Q: The target is a DUF4404 family protein from Gammaproteobacteria: MHDGGIRVSQERIRQLLQELQSELAKTEDLDDDTLALARQLDDDVDTLLETSARNSPEMDNAIALEARFAATHPVAERLMREIIATLSRMGV

The starting binder is a nanobody, numbered sequentially along its chain: QLQLVESGGGLVQAGGSMRLSCAASGSGILLDMGWHRQAPGKQRELVAAIAARKTDYDDSVKGRFTISRDNTKNTVYLQMNSLKVEDTAVYYCARPSGPGGEASYWGQGTQVTVSS

Here is the predicted structure of the unmutated complex.
Amino acid sequence: MHDGGIRVSQERIRQLLQELQSELAKTEDLDDDTLALARQLDDDVDTLLETSARNSPEMDNAIALEARFAATHPVAERLMREIIATLSRMGV
Amino acid sequence: QLQLVESGGGLVQAGGSMRLSCAASGSGILLDMGWHRQAPGKQRELVAAIAARKTDYDDSVKGRFTISRDNTKNTVYLQMNSLKVEDTAVYYCARPSGPGGEASYWGQGTQVTVSS
Repeated sequence: MHDGGIRVSQERIRQLLQELQSELAKTEDLDDDTLALARQLDDDVDTLLETSARNSPEMDNAIALEARFAATHPVAERLMREIIATLSRMGV
Repeated sequence: QLQLVESGGGLVQAGGSMRLSCAASGSGILLDMGWHRQAPGKQRELVAAIAARKTDYDDSVKGRFTISRDNTKNTVYLQMNSLKVEDTAVYYCARPSGPGGEASYWGQGTQVTVSS
């Protein structure tokens, strides 16, 4: 794990989260379960950035959120997929 | 890590208007926010909330207060019109945390004083 690579990856994740927030703010049809997972991700973000927790409940929740976007929110799903991929590279 | 900073409070005469701002900084993917208030000697109460595009209001402020947000500024607003002395309180913005919806990120609060 490289110090410069971690900083770049954390900044990339923050950028992706900002893009995801902007996309979700335009969305009127998020169901309650998806909103609950999104709120859980908001609580988990600092933990995910600090620990790169491959085996964690926090990562499991992020993956579940991405799956909820897959059918009806393709831009959000793509952003979430890239967030998860970047987090996974940090933990390797 | 998430930080919330309220601003816009002050002294206003009854019948007047005031706009509060809550600027959010840090990481996140939702701009779900609630405005709460706490009058002297009373418990903090939810006044208005915005989630996705849905808004909800306490009955005591419906028709007078409007919650809104500006995603480009990561900011949530509370427009308060037709203010009453009973609206005097410290106003806090907060985000819910985890299952159950209990707020876990609070600002420092901004004082709103409505004089007769």

A: All structures and effects of edits described here come from computational predictions, not measurements.

Q: What does Leu31Ile + Ser97Gly do to the binder?

A: It is predicted to impair binding, so the starting design stays the template. Binder Leu31 only grazes target Gln21, while Ser97 hydrogen-bonds to target Asp43. Losing the serine hydroxyl may matter, but the variant has no reliable pose, and neither edit can be singled out.

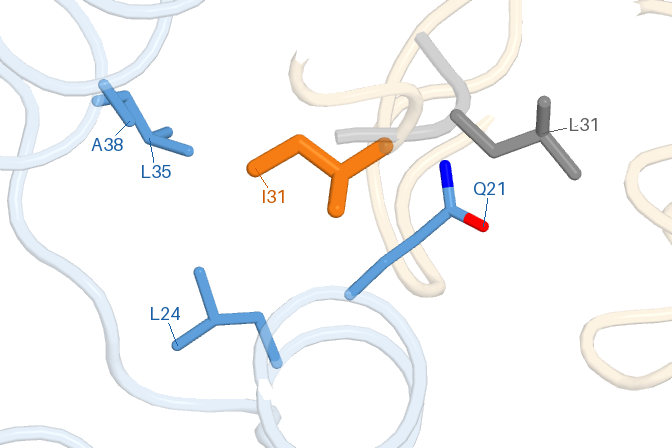
Leu31Ile is overlaid on the earlier pose, with the old side chain gray, the new one orange, and target Gln21, Leu24, Leu35 and Ala38 blue. In every panel, a dashed line is a polar contact in that particular model; the text goes by what most predictions agree on, which may be fewer bonds.

Q: What about Leu30Ile?

A: Predicted binding is reduced. Binder Leu30 hydrogen-bonds through its backbone to target Gln21 and Asp42. Isoleucine branches next to the backbone and might disturb that geometry in CDR1, though its own contacts are uncertain.

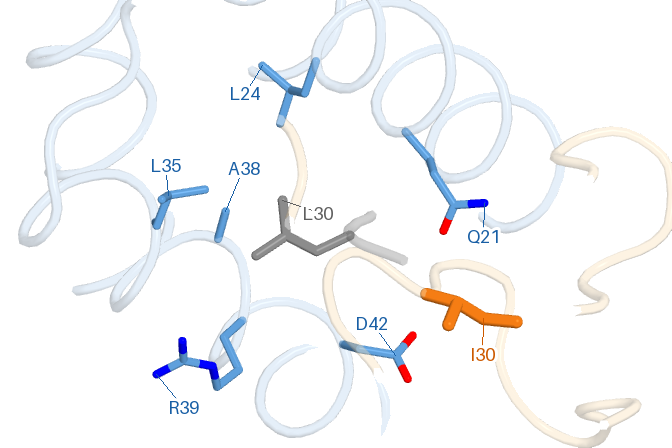
Leu30Ile is shown with target Gln21, Leu24, Leu35 and Asp42.

Q: How does Asp32Glu + Ala52Glu fare?

A: It is computed to be unfavorable. Binder Asp32 forms a salt bridge with target Arg39, and Ala52 brushes target Thr27. Both edits lengthen a side chain and one adds negative charge, but without a dependable pose the cause stays open.

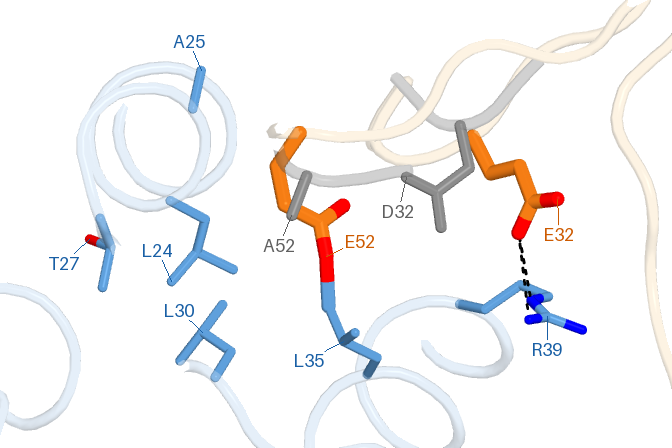
Asp32Glu + Ala52Glu is shown with target Thr27, Leu30, Leu35 and Arg39.

Q: And Leu30Ile + Arg95Asp?

A: This variant is expected to be a weaker binder, and its placement is uncertain. Binder Arg95 forms a salt bridge with target Asp42, which an aspartate would probably repel. However, Leu30Ile is unfavorable alone, so the cost of the charge reversal is unknown.

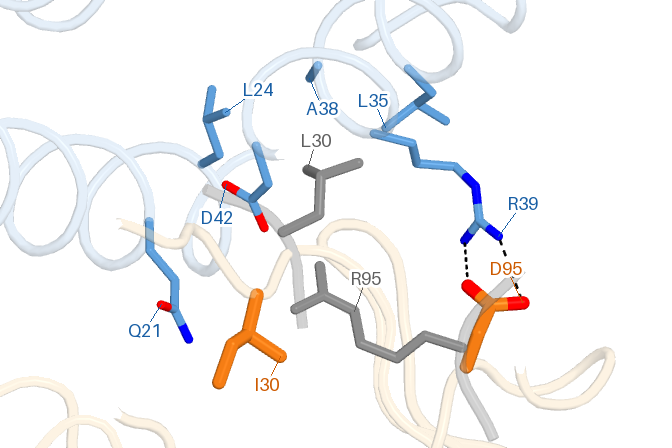
Leu30Ile + Arg95Asp appears beside target Gln21, Arg39 and Asp42.

Q: What happens with Leu30His?

A: It is predicted to improve binding and becomes the template. Binder His30 keeps the backbone hydrogen bond to target Asp42 but loses the one to Gln21. Binder Ile29 now rests against target Gln21, and binder Ala51 against target Leu35, so the benefit may come from a better fit nearby.

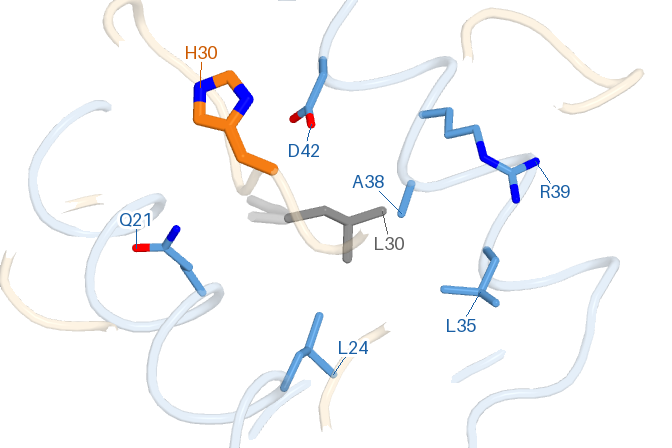
Leu30His is shown with target Gln21, Leu35 and Asp42.

Q: What does Gly28Tyr + His30Asn do?

A: The pair is predicted to stabilize the complex, and both edits are carried forward. Where binder Gly28 makes little contact, Tyr28 lies against target Arg14, Leu17 and Gln18, and its backbone hydrogen-bonds to Asp42. The backbone bond from binder position 30 switches from target Asp42 to Gln21.

Other contacts shift too: binder Ser27 trades packing against target Val45 for a hydrogen bond to Asp42, and binder Gly98 gains a backbone bond to target Arg39. An aromatic ring covering helix surface is a plausible benefit, but this trial does not isolate it.

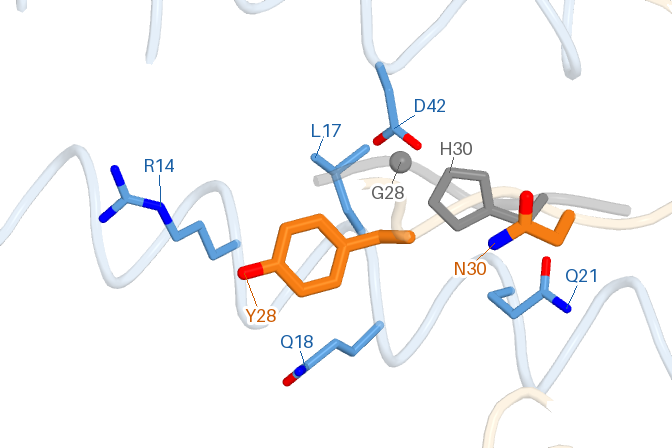
Gly28Tyr + His30Asn is shown with target Arg14, Leu17, Gln18, Gln21 and Asp42.

Q: How about Asn30Ser?

A: Predicted binding is essentially unchanged, and the template keeps Asn30. Serine makes the same backbone hydrogen bond to target Gln21, which may be why either small polar residue serves. Binder Arg95 gains packing against target Asp42 without evident benefit.

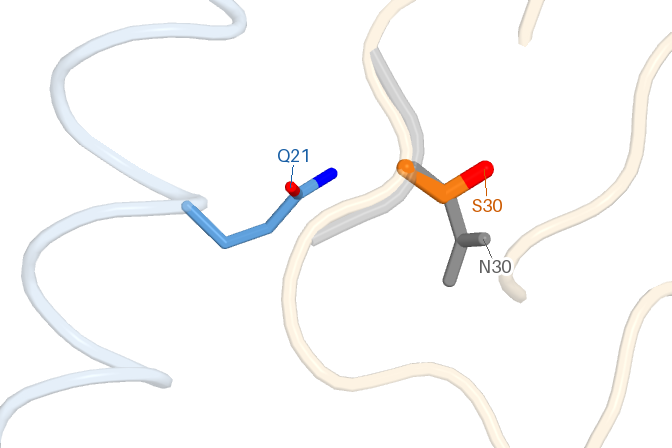
Asn30Ser appears beside target Gln21.

Q: What comes of Tyr28Leu + Ser97Ala?

A: Predicted binding is greatly reduced, and the variant cannot be placed reliably. Leucine may not replace the broad contact of binder Tyr28 with target Arg14, Leu17 and Gln18. Binder Ser97 only skims target Arg39 in this template, but its replacement could also contribute.

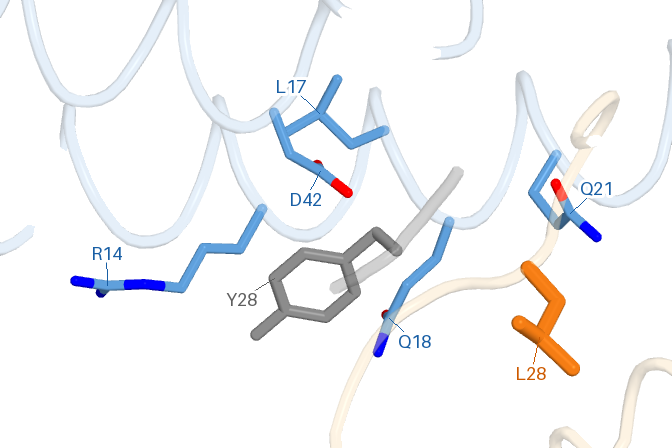
Tyr28Leu is overlaid on the earlier pose near target Arg14, Leu17 and Gln18.

Q: And Leu31Tyr?

A: It is computed to be strongly unfavorable. Binder Leu31 now nestles against target Leu24, Ala25 and Leu35. No trustworthy pose emerges with tyrosine, whose larger ring and polar hydroxyl may fit this hydrophobic patch poorly.

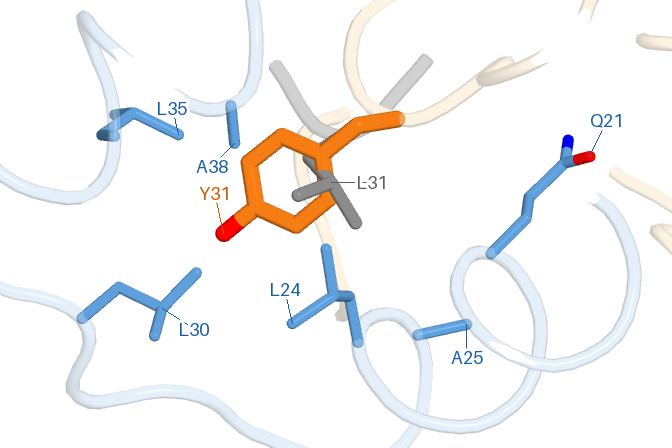
Leu31Tyr is shown with target Leu24, Ala25 and Leu35.

Q: What is the effect of Arg53Tyr + Arg95Trp?

A: The variant is expected to be a much weaker binder. Binder Arg53 lies along target Lys26, Thr27 and Glu28, pairing backbones with Thr27 and forming a salt bridge with Glu28. Binder Arg95 leans on target Arg39 and hydrogen-bonds to its backbone. Neutral aromatics probably cannot replace these flexible, charged side chains, though the new contacts are unresolved and either edit could be responsible.

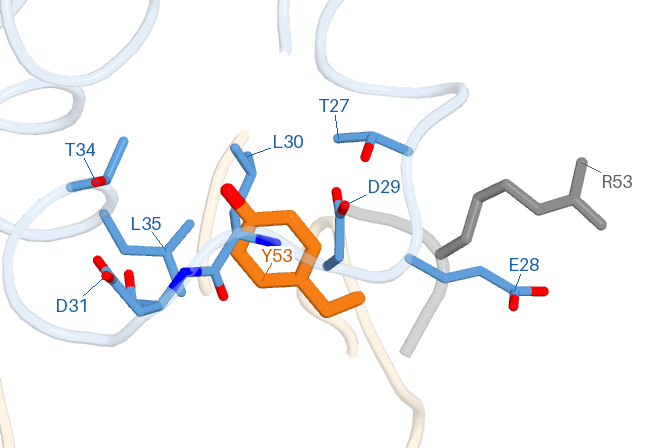
Arg53Tyr is overlaid on the earlier pose near target Thr27, Glu28, Asp29 and Leu30.

Q: How does Arg95Trp + Pro99Tyr fare?

A: It is predicted to destabilize the complex greatly, leaving no credible pose. It replaces the same binder arginine beside target Arg39, along with a proline that lightly touches target Ala36, Arg39 and Gln40. Added bulk may reshape CDR3. Arg95Trp is shared with the previous trial, which makes it a suspect without isolating it.

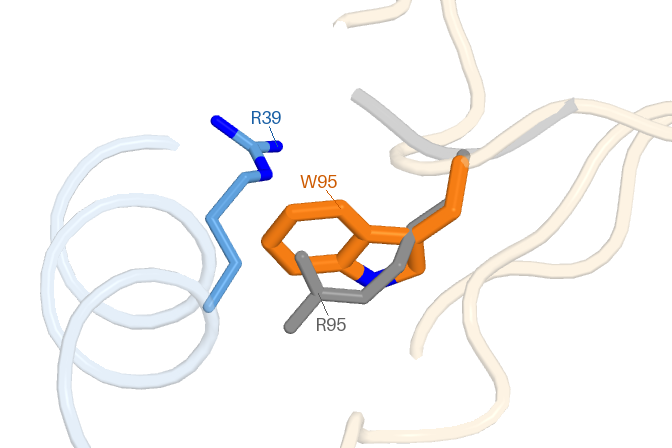
Arg95Trp is overlaid on the earlier pose beside target Arg39.

Q: What about Ala52Gly + Gly101Pro?

A: Predicted binding is improved, and both edits join the template. Their own contacts remain faint: binder position 52 with target Leu24, Ala25, Thr27 and Leu30, and position 101 with target Arg39. Nearby, binder Asp32 gains packing against target Leu35, Arg53 pairs backbones with target Ala25, and Pro99 gains a backbone hydrogen bond to target Arg39. Either edit may help indirectly by adjusting loop shape.

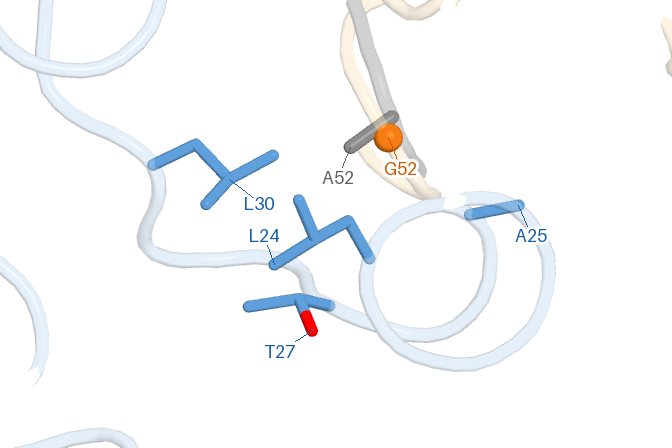
Ala52Gly is shown with target Leu24, Ala25, Thr27 and Leu30.

Q: What happens with Leu31Pro + Ser97Arg?

A: It is predicted to impair binding severely. Binder Leu31 sits against target Leu24 and Leu35, while Ser97 grazes target Arg39 and Asp43. Proline could bend CDR1 and lose that packing, and arginine could crowd CDR3, but the pose is too uncertain to tell.

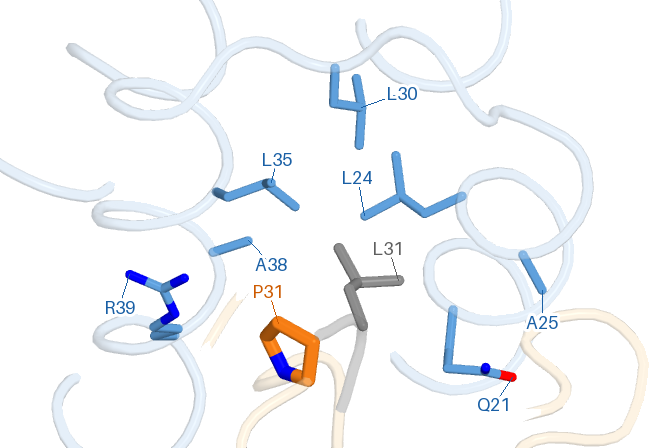
Leu31Pro appears with target Gln21, Leu24, Ala25 and Leu35.

Q: And Asp32Glu?

A: It is computed to be favorable and is carried forward. Binder Glu32 keeps the salt bridge with target Arg39 and the contact with Leu35, and now also packs against Arg39, plausibly thanks to its extra methylene. Binder Ser97 regains its hydrogen bond to target Asp43. This casts suspicion on Ala52Glu in the earlier pair, although the template has since changed.

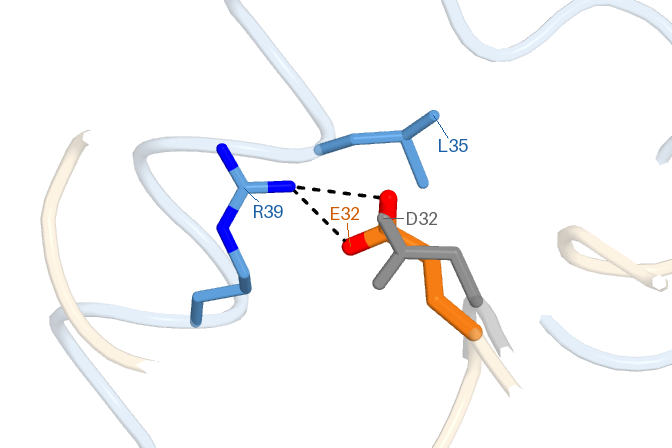
Asp32Glu is shown with target Leu35 and Arg39.

Q: What does Ser27Glu do?

A: Predicted binding is sharply reduced. Binder Ser27 makes only slight contact with target Asp42. Glutamate would bring bulk and like charge near that aspartate, so repulsion is a reasonable guess, though there is no reliable pose to support it.

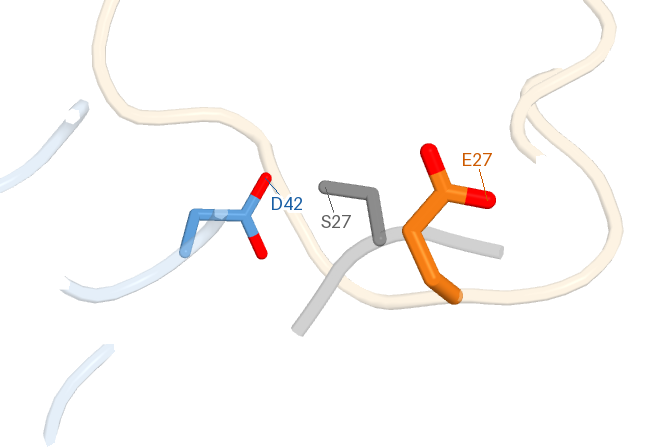
Ser27Glu is overlaid on the earlier pose beside target Asp42.

Q: How about Gly52Tyr + Gly100Asn?

A: This variant is expected to be a far weaker binder. Binder Tyr52 gains packing against target Leu30 and Leu35 and a hydrogen bond to the Leu30 backbone. Binder Asn100, however, has no stable contact, whereas the Gly100 backbone bonds to target Arg39.

Despite some gains elsewhere, binder Ile29 loses its packing against target Leu20 and Gln21, and binder Leu31 loses target Leu35. The ring may displace CDR1, but the two edits cannot be separated.

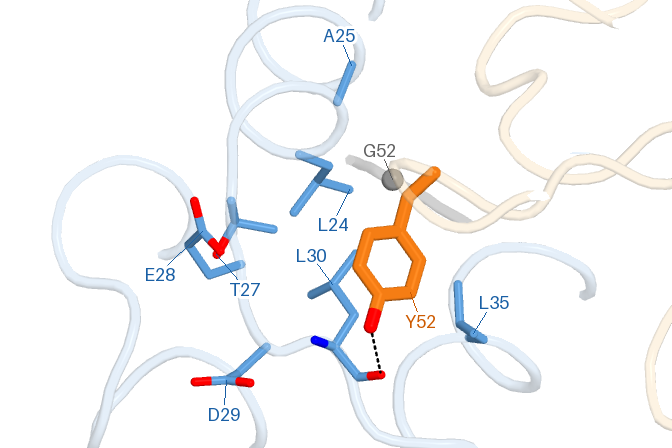
Gly52Tyr is shown with target Leu24, Thr27, Leu30 and Leu35.

Q: Which design comes out best overall?

A: The template carrying Gly28Tyr + Leu30Asn + Asp32Glu + Ala52Gly + Gly101Pro is expected to be a much stronger binder than the start, and its interface is confidently predicted. Its sequence is: QLQLVESGGGLVQAGGSMRLSCAASGSYINLEMGWHRQAPGKQRELVAAIAGRKTDYDDSVKGRFTISRDNTKNTVYLQMNSLKVEDTAVYYCARPSGPGPEASYWGQGTQVTVSS

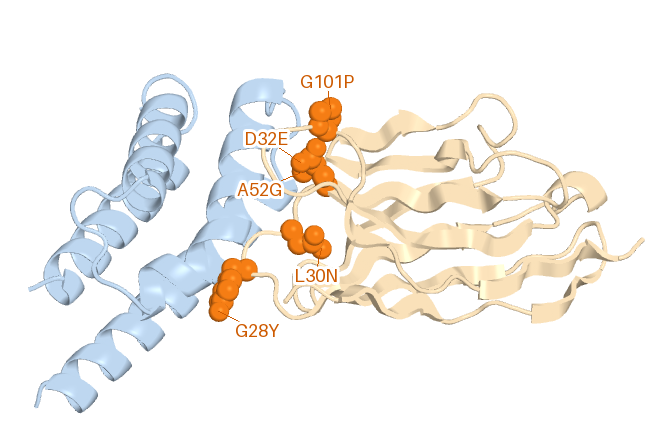
The whole final complex shows the target in pale blue and the binder in pale orange, with side chains that differ from the start as orange spheres.

Q: What does this target want from a binder?

A: The predictions favor a CDR1 that covers the target's hydrophobic helix surfaces. In the final design, aromatic Tyr28 lies against target Arg14, Leu17 and Val45 and hydrogen-bonds to Asp46. Aliphatic Ile29 covers target Leu17 and Leu20, and Leu31 covers target Leu24 and Leu35. Binder position 30 bonds through its backbone and accepts asparagine or serine.

Around that core, they favor complementary charges: binder Glu32 with target Arg39, binder Arg53 with target Glu28, and binder Arg95 with target Asp42. Compact loop residues also appear to suit, with glycine at binder position 52 and the binder's Ser97 to Gly100 stretch hydrogen-bonding to target Arg39 and Asp43.

In the binder, they disfavor glutamate at 27, isoleucine at 30 and tyrosine at 31. Less certainly, because the edits come in pairs, they also disfavor enlarging position 52 or replacing Tyr28, Arg53, Arg95 or Ser97.